# A minibinder interface on the Macropopoxvirus Holliday junction resolvase

The binder covered a surface of the Macropopoxvirus Holliday junction resolvase formed by a central helix, the loop after it, a neighbouring strand and the C-terminal helix. All structures and effects on binding were computed, and none was measured.

Target sequence: MAVNARSGREIVCAFDLGVRNSACACFIVDSERGVGLVSLEKLDWSRDWEQRVAEAVRRHSPDVVVLEKQMMGSSSAKFVYFIKGLLYGSDTRVVCRNPVMRGGRYRDRKRASVSLFLNRVAFLCREDAPVELLDALIKLDDVADSFNLGLNYIVKKMKN

Starting binder: PKIKIDKKKALDQLKEQVEKKMDELSPEKQKKAKELLERMEKKLEKGDPLGNMDYMKIMEIIS

This is the structural model for those sequences.
Amino acid sequence: MAVNARSGREIVCAFDLGVRNSACACFIVDSERGVGLVSLEKLDWSRDWEQRVAEAVRRHSPDVVVLEKQMMGSSSAKFVYFIKGLLYGSDTRVVCRNPVMRGGRYRDRKRASVSLFLNRVAFLCREDAPVELLDALIKLDDVADSFNLGLNYIVKKMKN
Amino acid sequence: PKIKIDKKKALDQLKEQVEKKMDELSPEKQKKAKELLERMEKKLEKGDPLGNMDYMKIMEIIS
Repeated sequence: MAVNARSGREIVCAFDLGVRNSACACFIVDSERGVGLVSLEKLDWSRDWEQRVAEAVRRHSPDVVVLEKQMMGSSSAKFVYFIKGLLYGSDTRVVCRNPVMRGGRYRDRKRASVSLFLNRVAFLCREDAPVELLDALIKLDDVADSFNLGLNYIVKKMKN
Repeated sequence: PKIKIDKKKALDQLKEQVEKKMDELSPEKQKKAKELLERMEKKLEKGDPLGNMDYMKIMEIIS
């Protein structure tokens, strides 16, 4: 990666933003070893959200935070502004990207997102570990959205 | 209880994605994509991890 070539490693955290059902997918990107999945987390920002957002964003010491773009007036727009403010002046870059799944019906987009996630995570995992992580996640919609957002960012950045 | 990752289904789906793009690829990219898929197929037969590097290279080729 051109921006982070000095270290050869980059930690990328992508967030699907919601009040009660936020999610984070954290990746380690290595120019020599490829892309690894560090964690998949479901998050609840309905209470103490400033503290919880700050903890989630800082947990893995990311080099890049990828956020889904929010429409003006959405209930999640405050999280974007807060994260940008929190990380202002730091070495962590904040990148906003359009949703991976667009158009069509809500249920179809979510089903497509989960299907895409399940098929792509198979290439990032050596064993059943991601499956074991997923057993703790009853609803995969938000986790899949965060994973797909992050991986699409990583793939596009590597395309050069 | 575990939910198994279906490596064969994932690889079959990747092959389908590559096939949809094959006519749009240069002959060099077509050859490279086929080589990477064959390598993943051998890993699947051995029970080895499919390899994220090969996957990322294929996605770079067809994206």

At the outset, binder residues A10, L14, M40, L50 and Y55 surrounded F123 of the target's central helix. Binder N52 and M53 lay against the target strand at R33 to V35, while binder M56, M59 and E60 met the C-terminal helix. Each variant was built on, and compared with, the best design up to that point, called the working design.

## The target's helices and strand

After A10->S + E60->V, the binder was predicted to bind far more tightly. In its first helix, S10 kept the contacts with target N119 and F123 and added a hydrogen bond to the N119 backbone. In its third helix, V60 reached target M158 as well as K159, plausibly a better match for their aliphatic portions. Both replacements were kept, with their separate contributions unresolved.

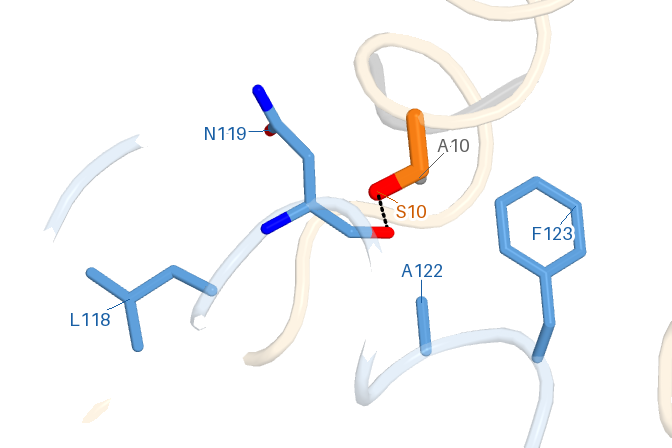
A10->S beside target N119 and F123, with the old side chain gray, the new one orange and target residues blue. Throughout, dashed lines are the polar contacts of just the one model drawn; the text goes by what most predictions agree on, which may be fewer bonds.

With N52->S, modelled target engagement improved, and serine entered the working design. This loop residue retained its hydrogen bonds to the backbone of target V35 and F123 but left G34 and L124, while binder M56 gained target I154. The smaller side chain may have let the third helix settle better.

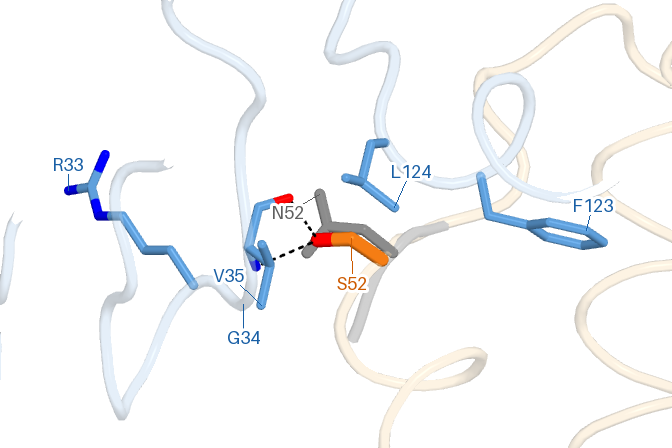
N52->S near target G34, V35, F123 and L124.

When introduced together, P1->V + L50->K + Y55->T + M56->L severely impaired predicted binding and were discarded. The variant could not be placed reliably on the target. Binder P1 had made no lasting contact, but L50 and Y55 had flanked target F123, and M56 had bridged target V35 and the C-terminal helix. Disruption of this nonpolar centre was a likely cause.

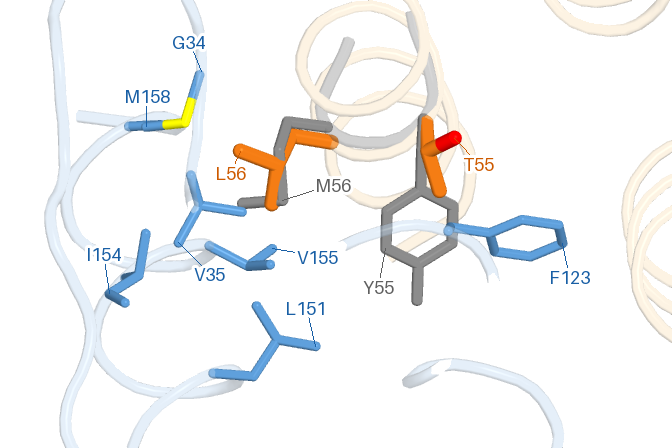
M56->L and Y55->T with target V35, F123, L151 and M158.

Following K9->I + Q13->N + P49->M + V60->T, the complex was predicted to be far less stable, and the working design stood. The binder shifted: position 13 moved from target N119 to S39, and position 60 left target M158 and K159 to graze L137, K139 and L140. Binder I9 only brushed the target, and M49 lost proline's contact with target E127. The shift could not be traced to one replacement.

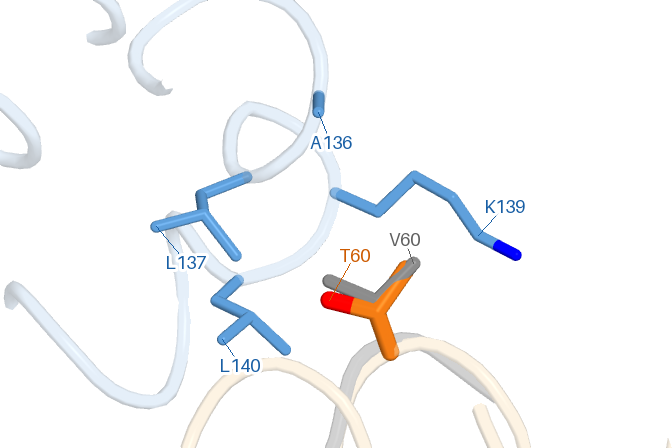
V60->T near target L137, K139 and L140, with the old binder laid onto the new pose.

## The target's loop and adjoining nonpolar patch

After D6->F + Q13->A + M53->P + Y55->F, the binder was expected to bind more tightly, and all were carried forward. Binder D6 had lacked a regular partner, whereas F6 lay on target L118, V121, A122, P130 and L134, a patch suited to an aromatic ring. Binder A13 and F55 gave up hydrogen bonds to target N119 and R120, respectively, although F55 gained target L151. Binder P53 only skimmed the strand that methionine had covered. The added nonpolar burial probably outweighed these losses.

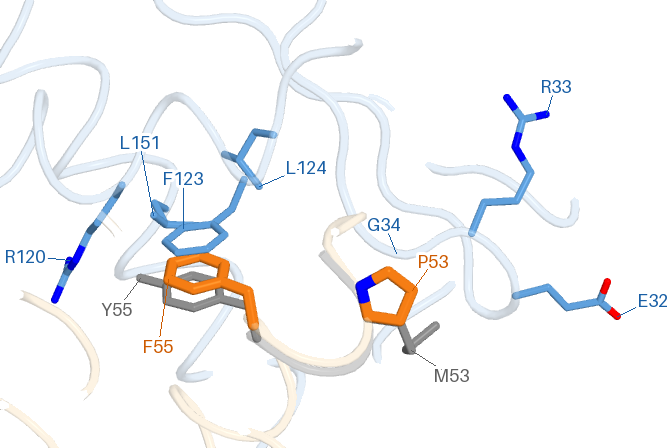
Y55->F and M53->P with target R33, G34, R120, F123 and L151.

The computed effect of I3->E + L25->I was improved engagement, and both were retained. Binder I3 had rested against target E127, D128, P130 and V131. E3 instead contacted target A129 and V131 and hydrogen-bonded to the backbone of V131 and E132. Carboxylates suit the exposed amides at the start of a helix, which may have offset the nearby negative charge of E132. Binder position 25 made no persistent contact either way.

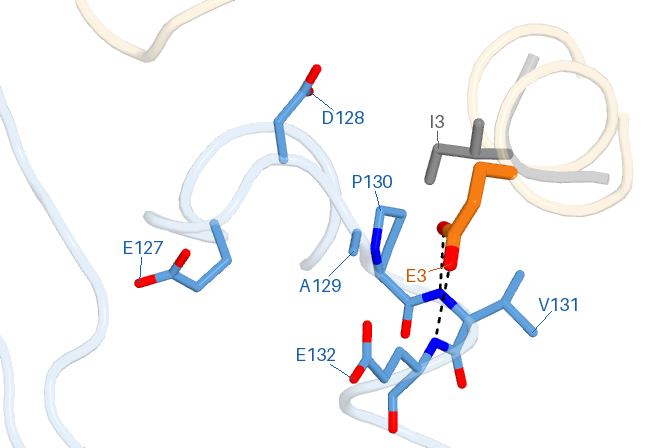
I3->E beside the target segment from E127 to E132.

Introducing F6->A + A13->S + Q17->D + L50->V impaired predicted binding, so none was kept. Binder A6 only grazed target A122, vacating the patch under the ring. Binder S13 gained a hydrogen bond to target N119, D17 replaced a hydrogen bond to target R120 with a salt bridge, and V50 stayed on target F123. The polar gains apparently did not repay the lost burial.

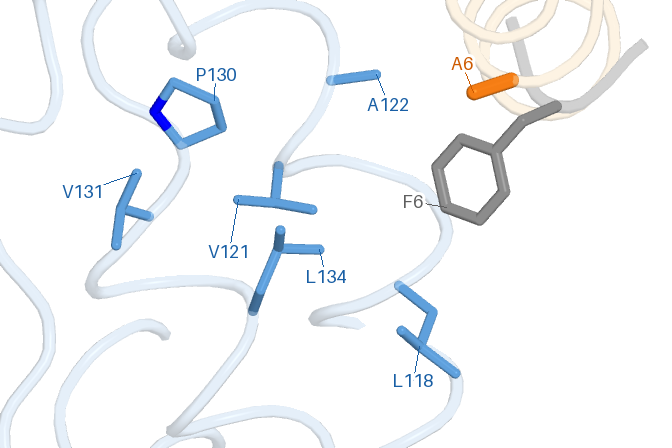
F6->A over target L118, V121, A122, P130 and L134.

Following G51->S + F55->M, the modelled complex was much less stable, and the pair was dropped. Binder F55 had spanned target R120, F123, L124 and L151, whereas M55 reached only F123. Binder S51, like glycine, hardly met the target. Losing the broad, rigid ring was a plausible cause, although serine may also have altered the loop.

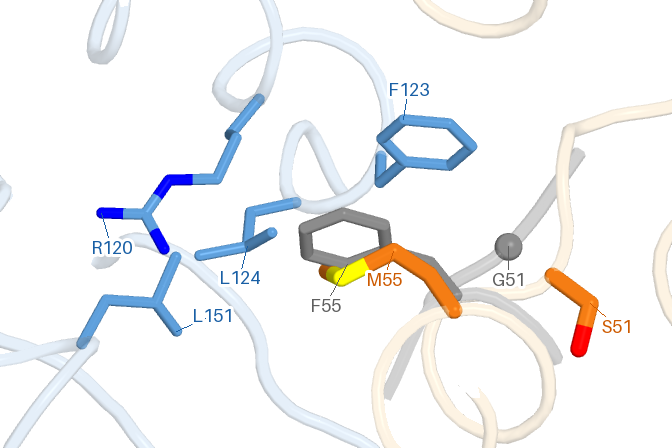
F55->M and G51->S with target R120, F123, L124 and L151.

After S52->L + V60->D, the binder was predicted to bind far more loosely, and neither was adopted. No dependable arrangement of the complex emerged. Leucine could not reproduce serine's side-chain hydrogen bond to target V35 and may have crowded the loop. Aspartate put a charge where valine had lain against target M158 and K159.

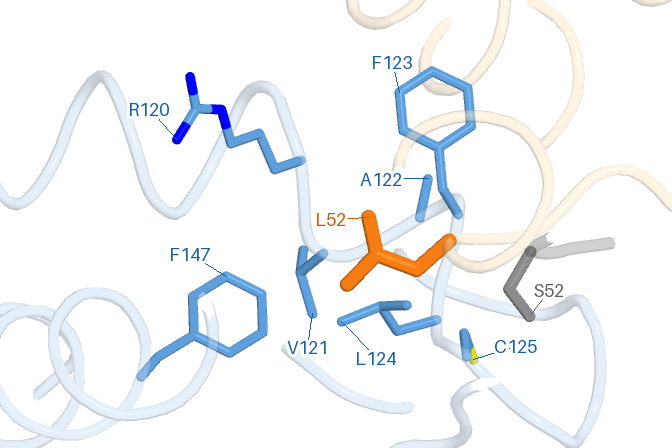
S52->L near target F123, L124 and C125, with the variant laid onto the earlier design's pose.

E3->P alone reduced computed engagement relative to the working design, which kept glutamate. Proline touched target D128 but lost the hydrogen bonds to the V131 and E132 backbone, and binder Q17 lost its bond to target R120. This isolated change supported a role for the glutamate's bonds, though proline could also have reshaped the binder's helix.

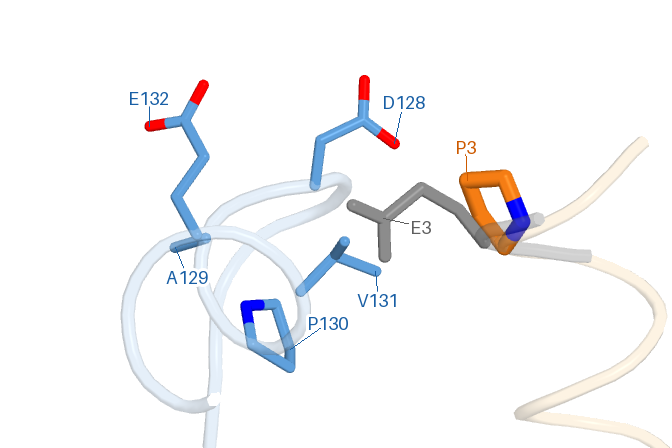
E3->P beside target D128, V131 and E132.

When introduced into the binder, F6->L + M40->Q weakened predicted binding and were set aside. Binder L6 retained only target A122 and P130 from the ring's patch. In the binder's second helix, polar Q40 scarcely reached target F123, which methionine had contacted. Either loss of nonpolar coverage could have accounted for the result.

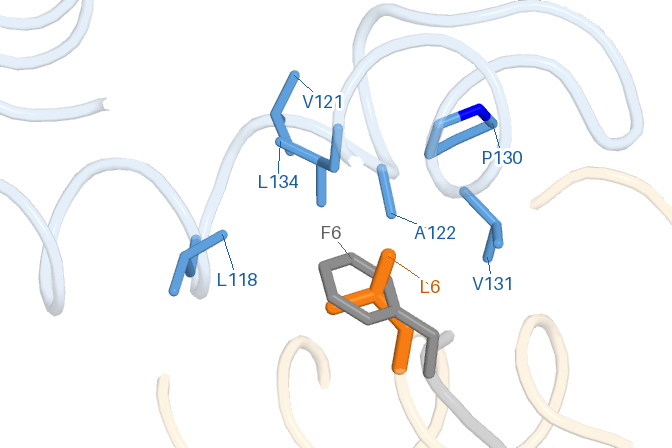
F6->L over target L118, A122, P130 and L134.

Following K7->G + L50->F, predicted stability fell sharply, leaving the working design unchanged. Glycine removed the lysine's salt bridge to target D128, its hydrogen bond to that residue's backbone and its contact with target P130. It may also have loosened the first helix, where binder F6 lost target L118. Binder F50 still met target F123, so its contacts revealed no separate effect.

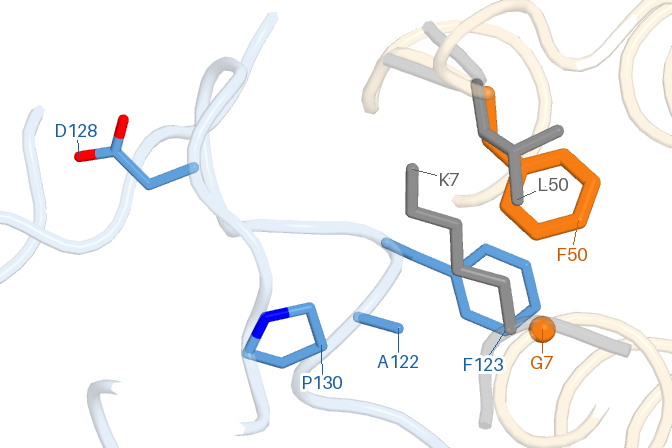
K7->G and L50->F with target A122, F123, D128 and P130.

## The strand, the central phenylalanine and the rim

After P53->E + K57->E, much looser binding was expected, and the variant was rejected. Its position on the target was uncertain. Both original residues had lightly touched target R33, yet acidic replacements brought no evident benefit from that arginine. Repulsion from nearby target D30 and E32, or loss of proline at the start of the binder's third helix, might have been responsible.

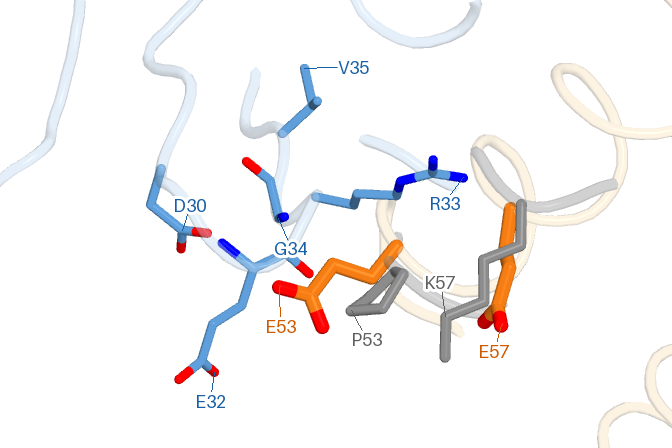
P53->E and K57->E near target D30, E32 and R33, with the variant laid onto the earlier design's pose.

With L14->N + M56->R, modelled engagement was greatly reduced, and both were discarded. No well-defined binding mode was found. Binder L14 had contacted target F123, and M56 had sat among target V35, L151 and M158. Burying an amide and a charge at these nonpolar sites was probably costly.

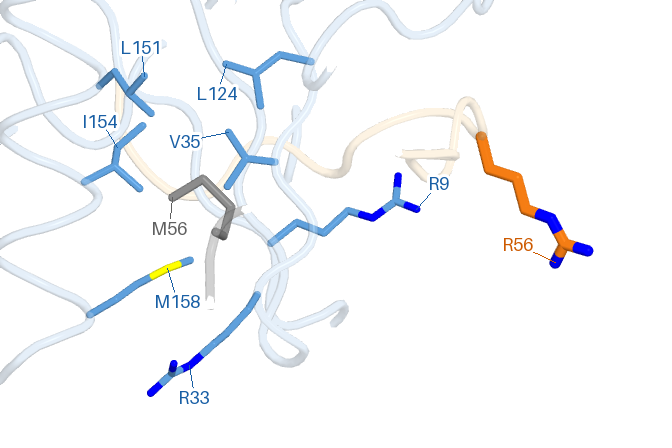
M56->R near target V35, L151 and M158, with the variant laid onto the earlier design's pose.

Introducing M40->L + G51->N improved predicted binding, and both joined the working design. Binder L40 preserved the contact with target F123. Where glycine had only brushed that residue, binder N51 hydrogen-bonded to the backbone of both target V35 and F123 and lay against L124 and C125. Binder S52 released target V35, while binder L11 gained target F123. Asparagine appeared to take over as the loop's anchor, although it was not tested alone.

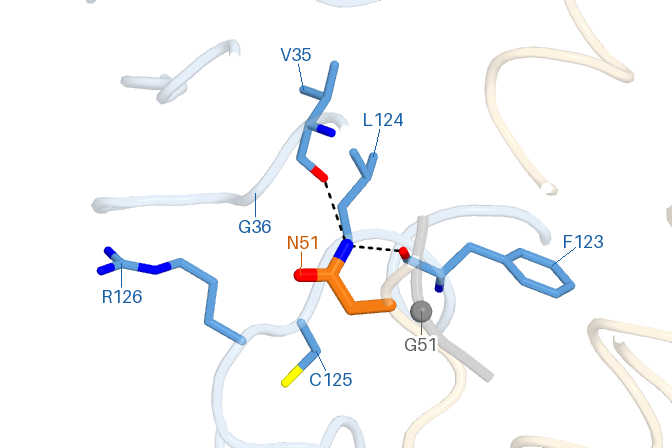
G51->N with target V35, F123, L124 and C125.

Following E3->Q + P49->I, the computed complex was less stable, and neither was retained. Binder Q3 bonded to the backbone of target A129 instead of V131 and E132, suggesting that a neutral amide suited the helix start less well. Binder position 49 moved from target D128 to R126 and E127, and binder K7 also lost contacts with D128.

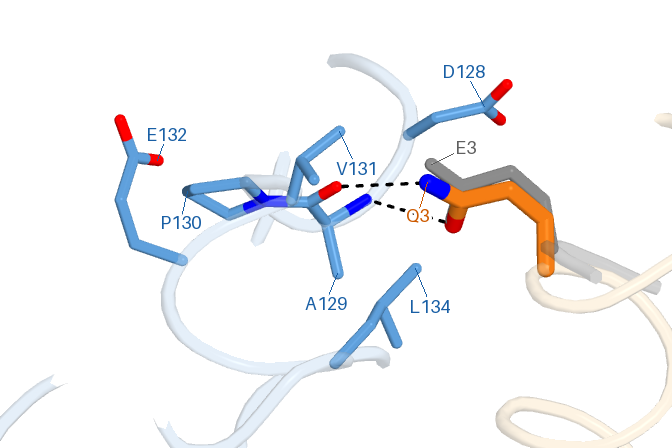
E3->Q beside target D128, A129, V131 and E132.

After E3->L + L50->N, the binder was predicted to bind much more weakly, and the pair was dropped. Binder L3 touched target D128 and V131 but could not make glutamate's hydrogen bonds. Binder N50 lost leucine's contact with target F123 and its backbone bond to target D128. Both a polar anchor and part of the nonpolar centre had gone, which may explain the size of the decline.

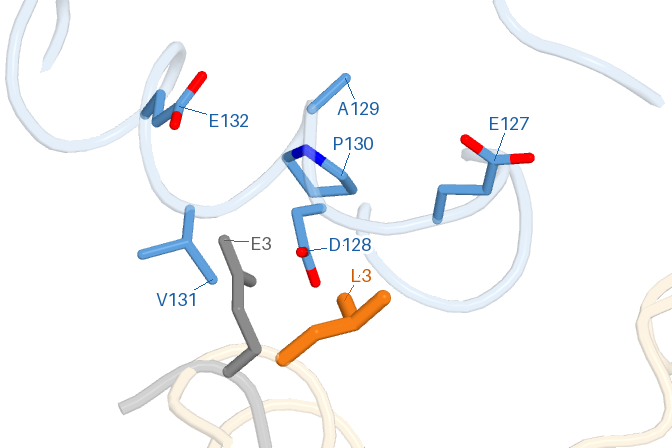
E3->L beside target D128, V131 and E132.

Q17->W + N51->V greatly reduced predicted engagement and were not adopted. The binder had no reliable placement. Valine lacked the amide that had linked target V35 and F123, and its branching may have strained the loop. Bulky tryptophan replaced a hydrogen-bond partner of target R120, so either change could have contributed.

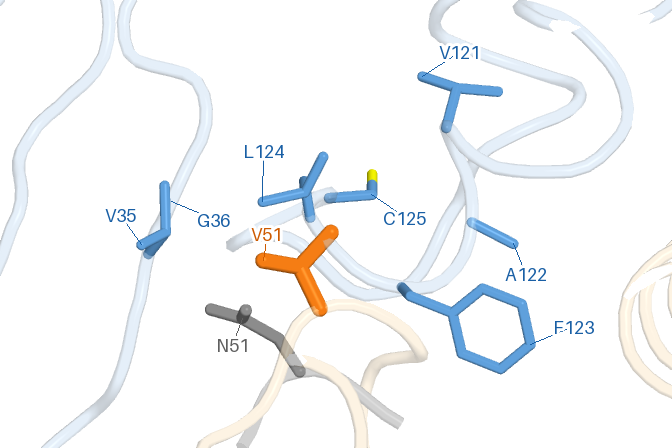
N51->V near target V35, F123 and C125, with the variant laid onto the earlier design's pose.

## The whole interface

The best design was the one produced by M40->L + G51->N. It had a confidently modelled interface and was predicted to bind far better than the starting binder, from which it differed by I3->E + D6->F + A10->S + Q13->A + L25->I + M40->L + G51->N + N52->S + M53->P + Y55->F + E60->V.

Final binder: PKEKIFKKKSLDALKEQVEKKMDEISPEKQKKAKELLERLEKKLEKGDPLNSPDFMKIMVIIS

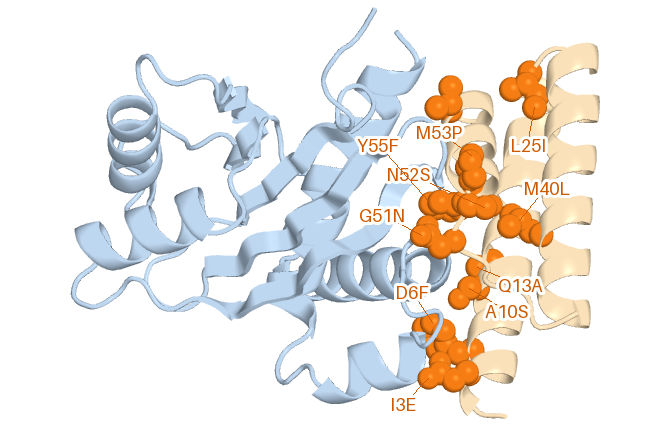
The final complex, with the target pale blue, the binder pale orange and side chains that differ from the start as orange spheres.

The predictions favored a nonpolar enclosure of target F123, supplied by binder leucines 11, 14, 40 and 50 and an aromatic ring at 55. They also favored phenylalanine at binder position 6 on the patch around target A122 and P130, with methionine at 56 and valine at 60 against the C-terminal helix.

The favored polar residues had specific partners: binder E3 at the backbone of target V131 and E132, K7 at target D128, and N51 at the backbone of target V35 and F123. Serine was preferred at binder position 52. Because most replacements were tested in groups, only the preferences at positions 3 and 52 rested on isolated changes.

Within that limit, the predictions argued against smaller side chains at binder positions 6 and 55, polar or charged residues in the nonpolar centre, added acids facing the target strand, and replacements that removed the hydrogen bonds from positions 3, 7 and 51 to the target's backbone.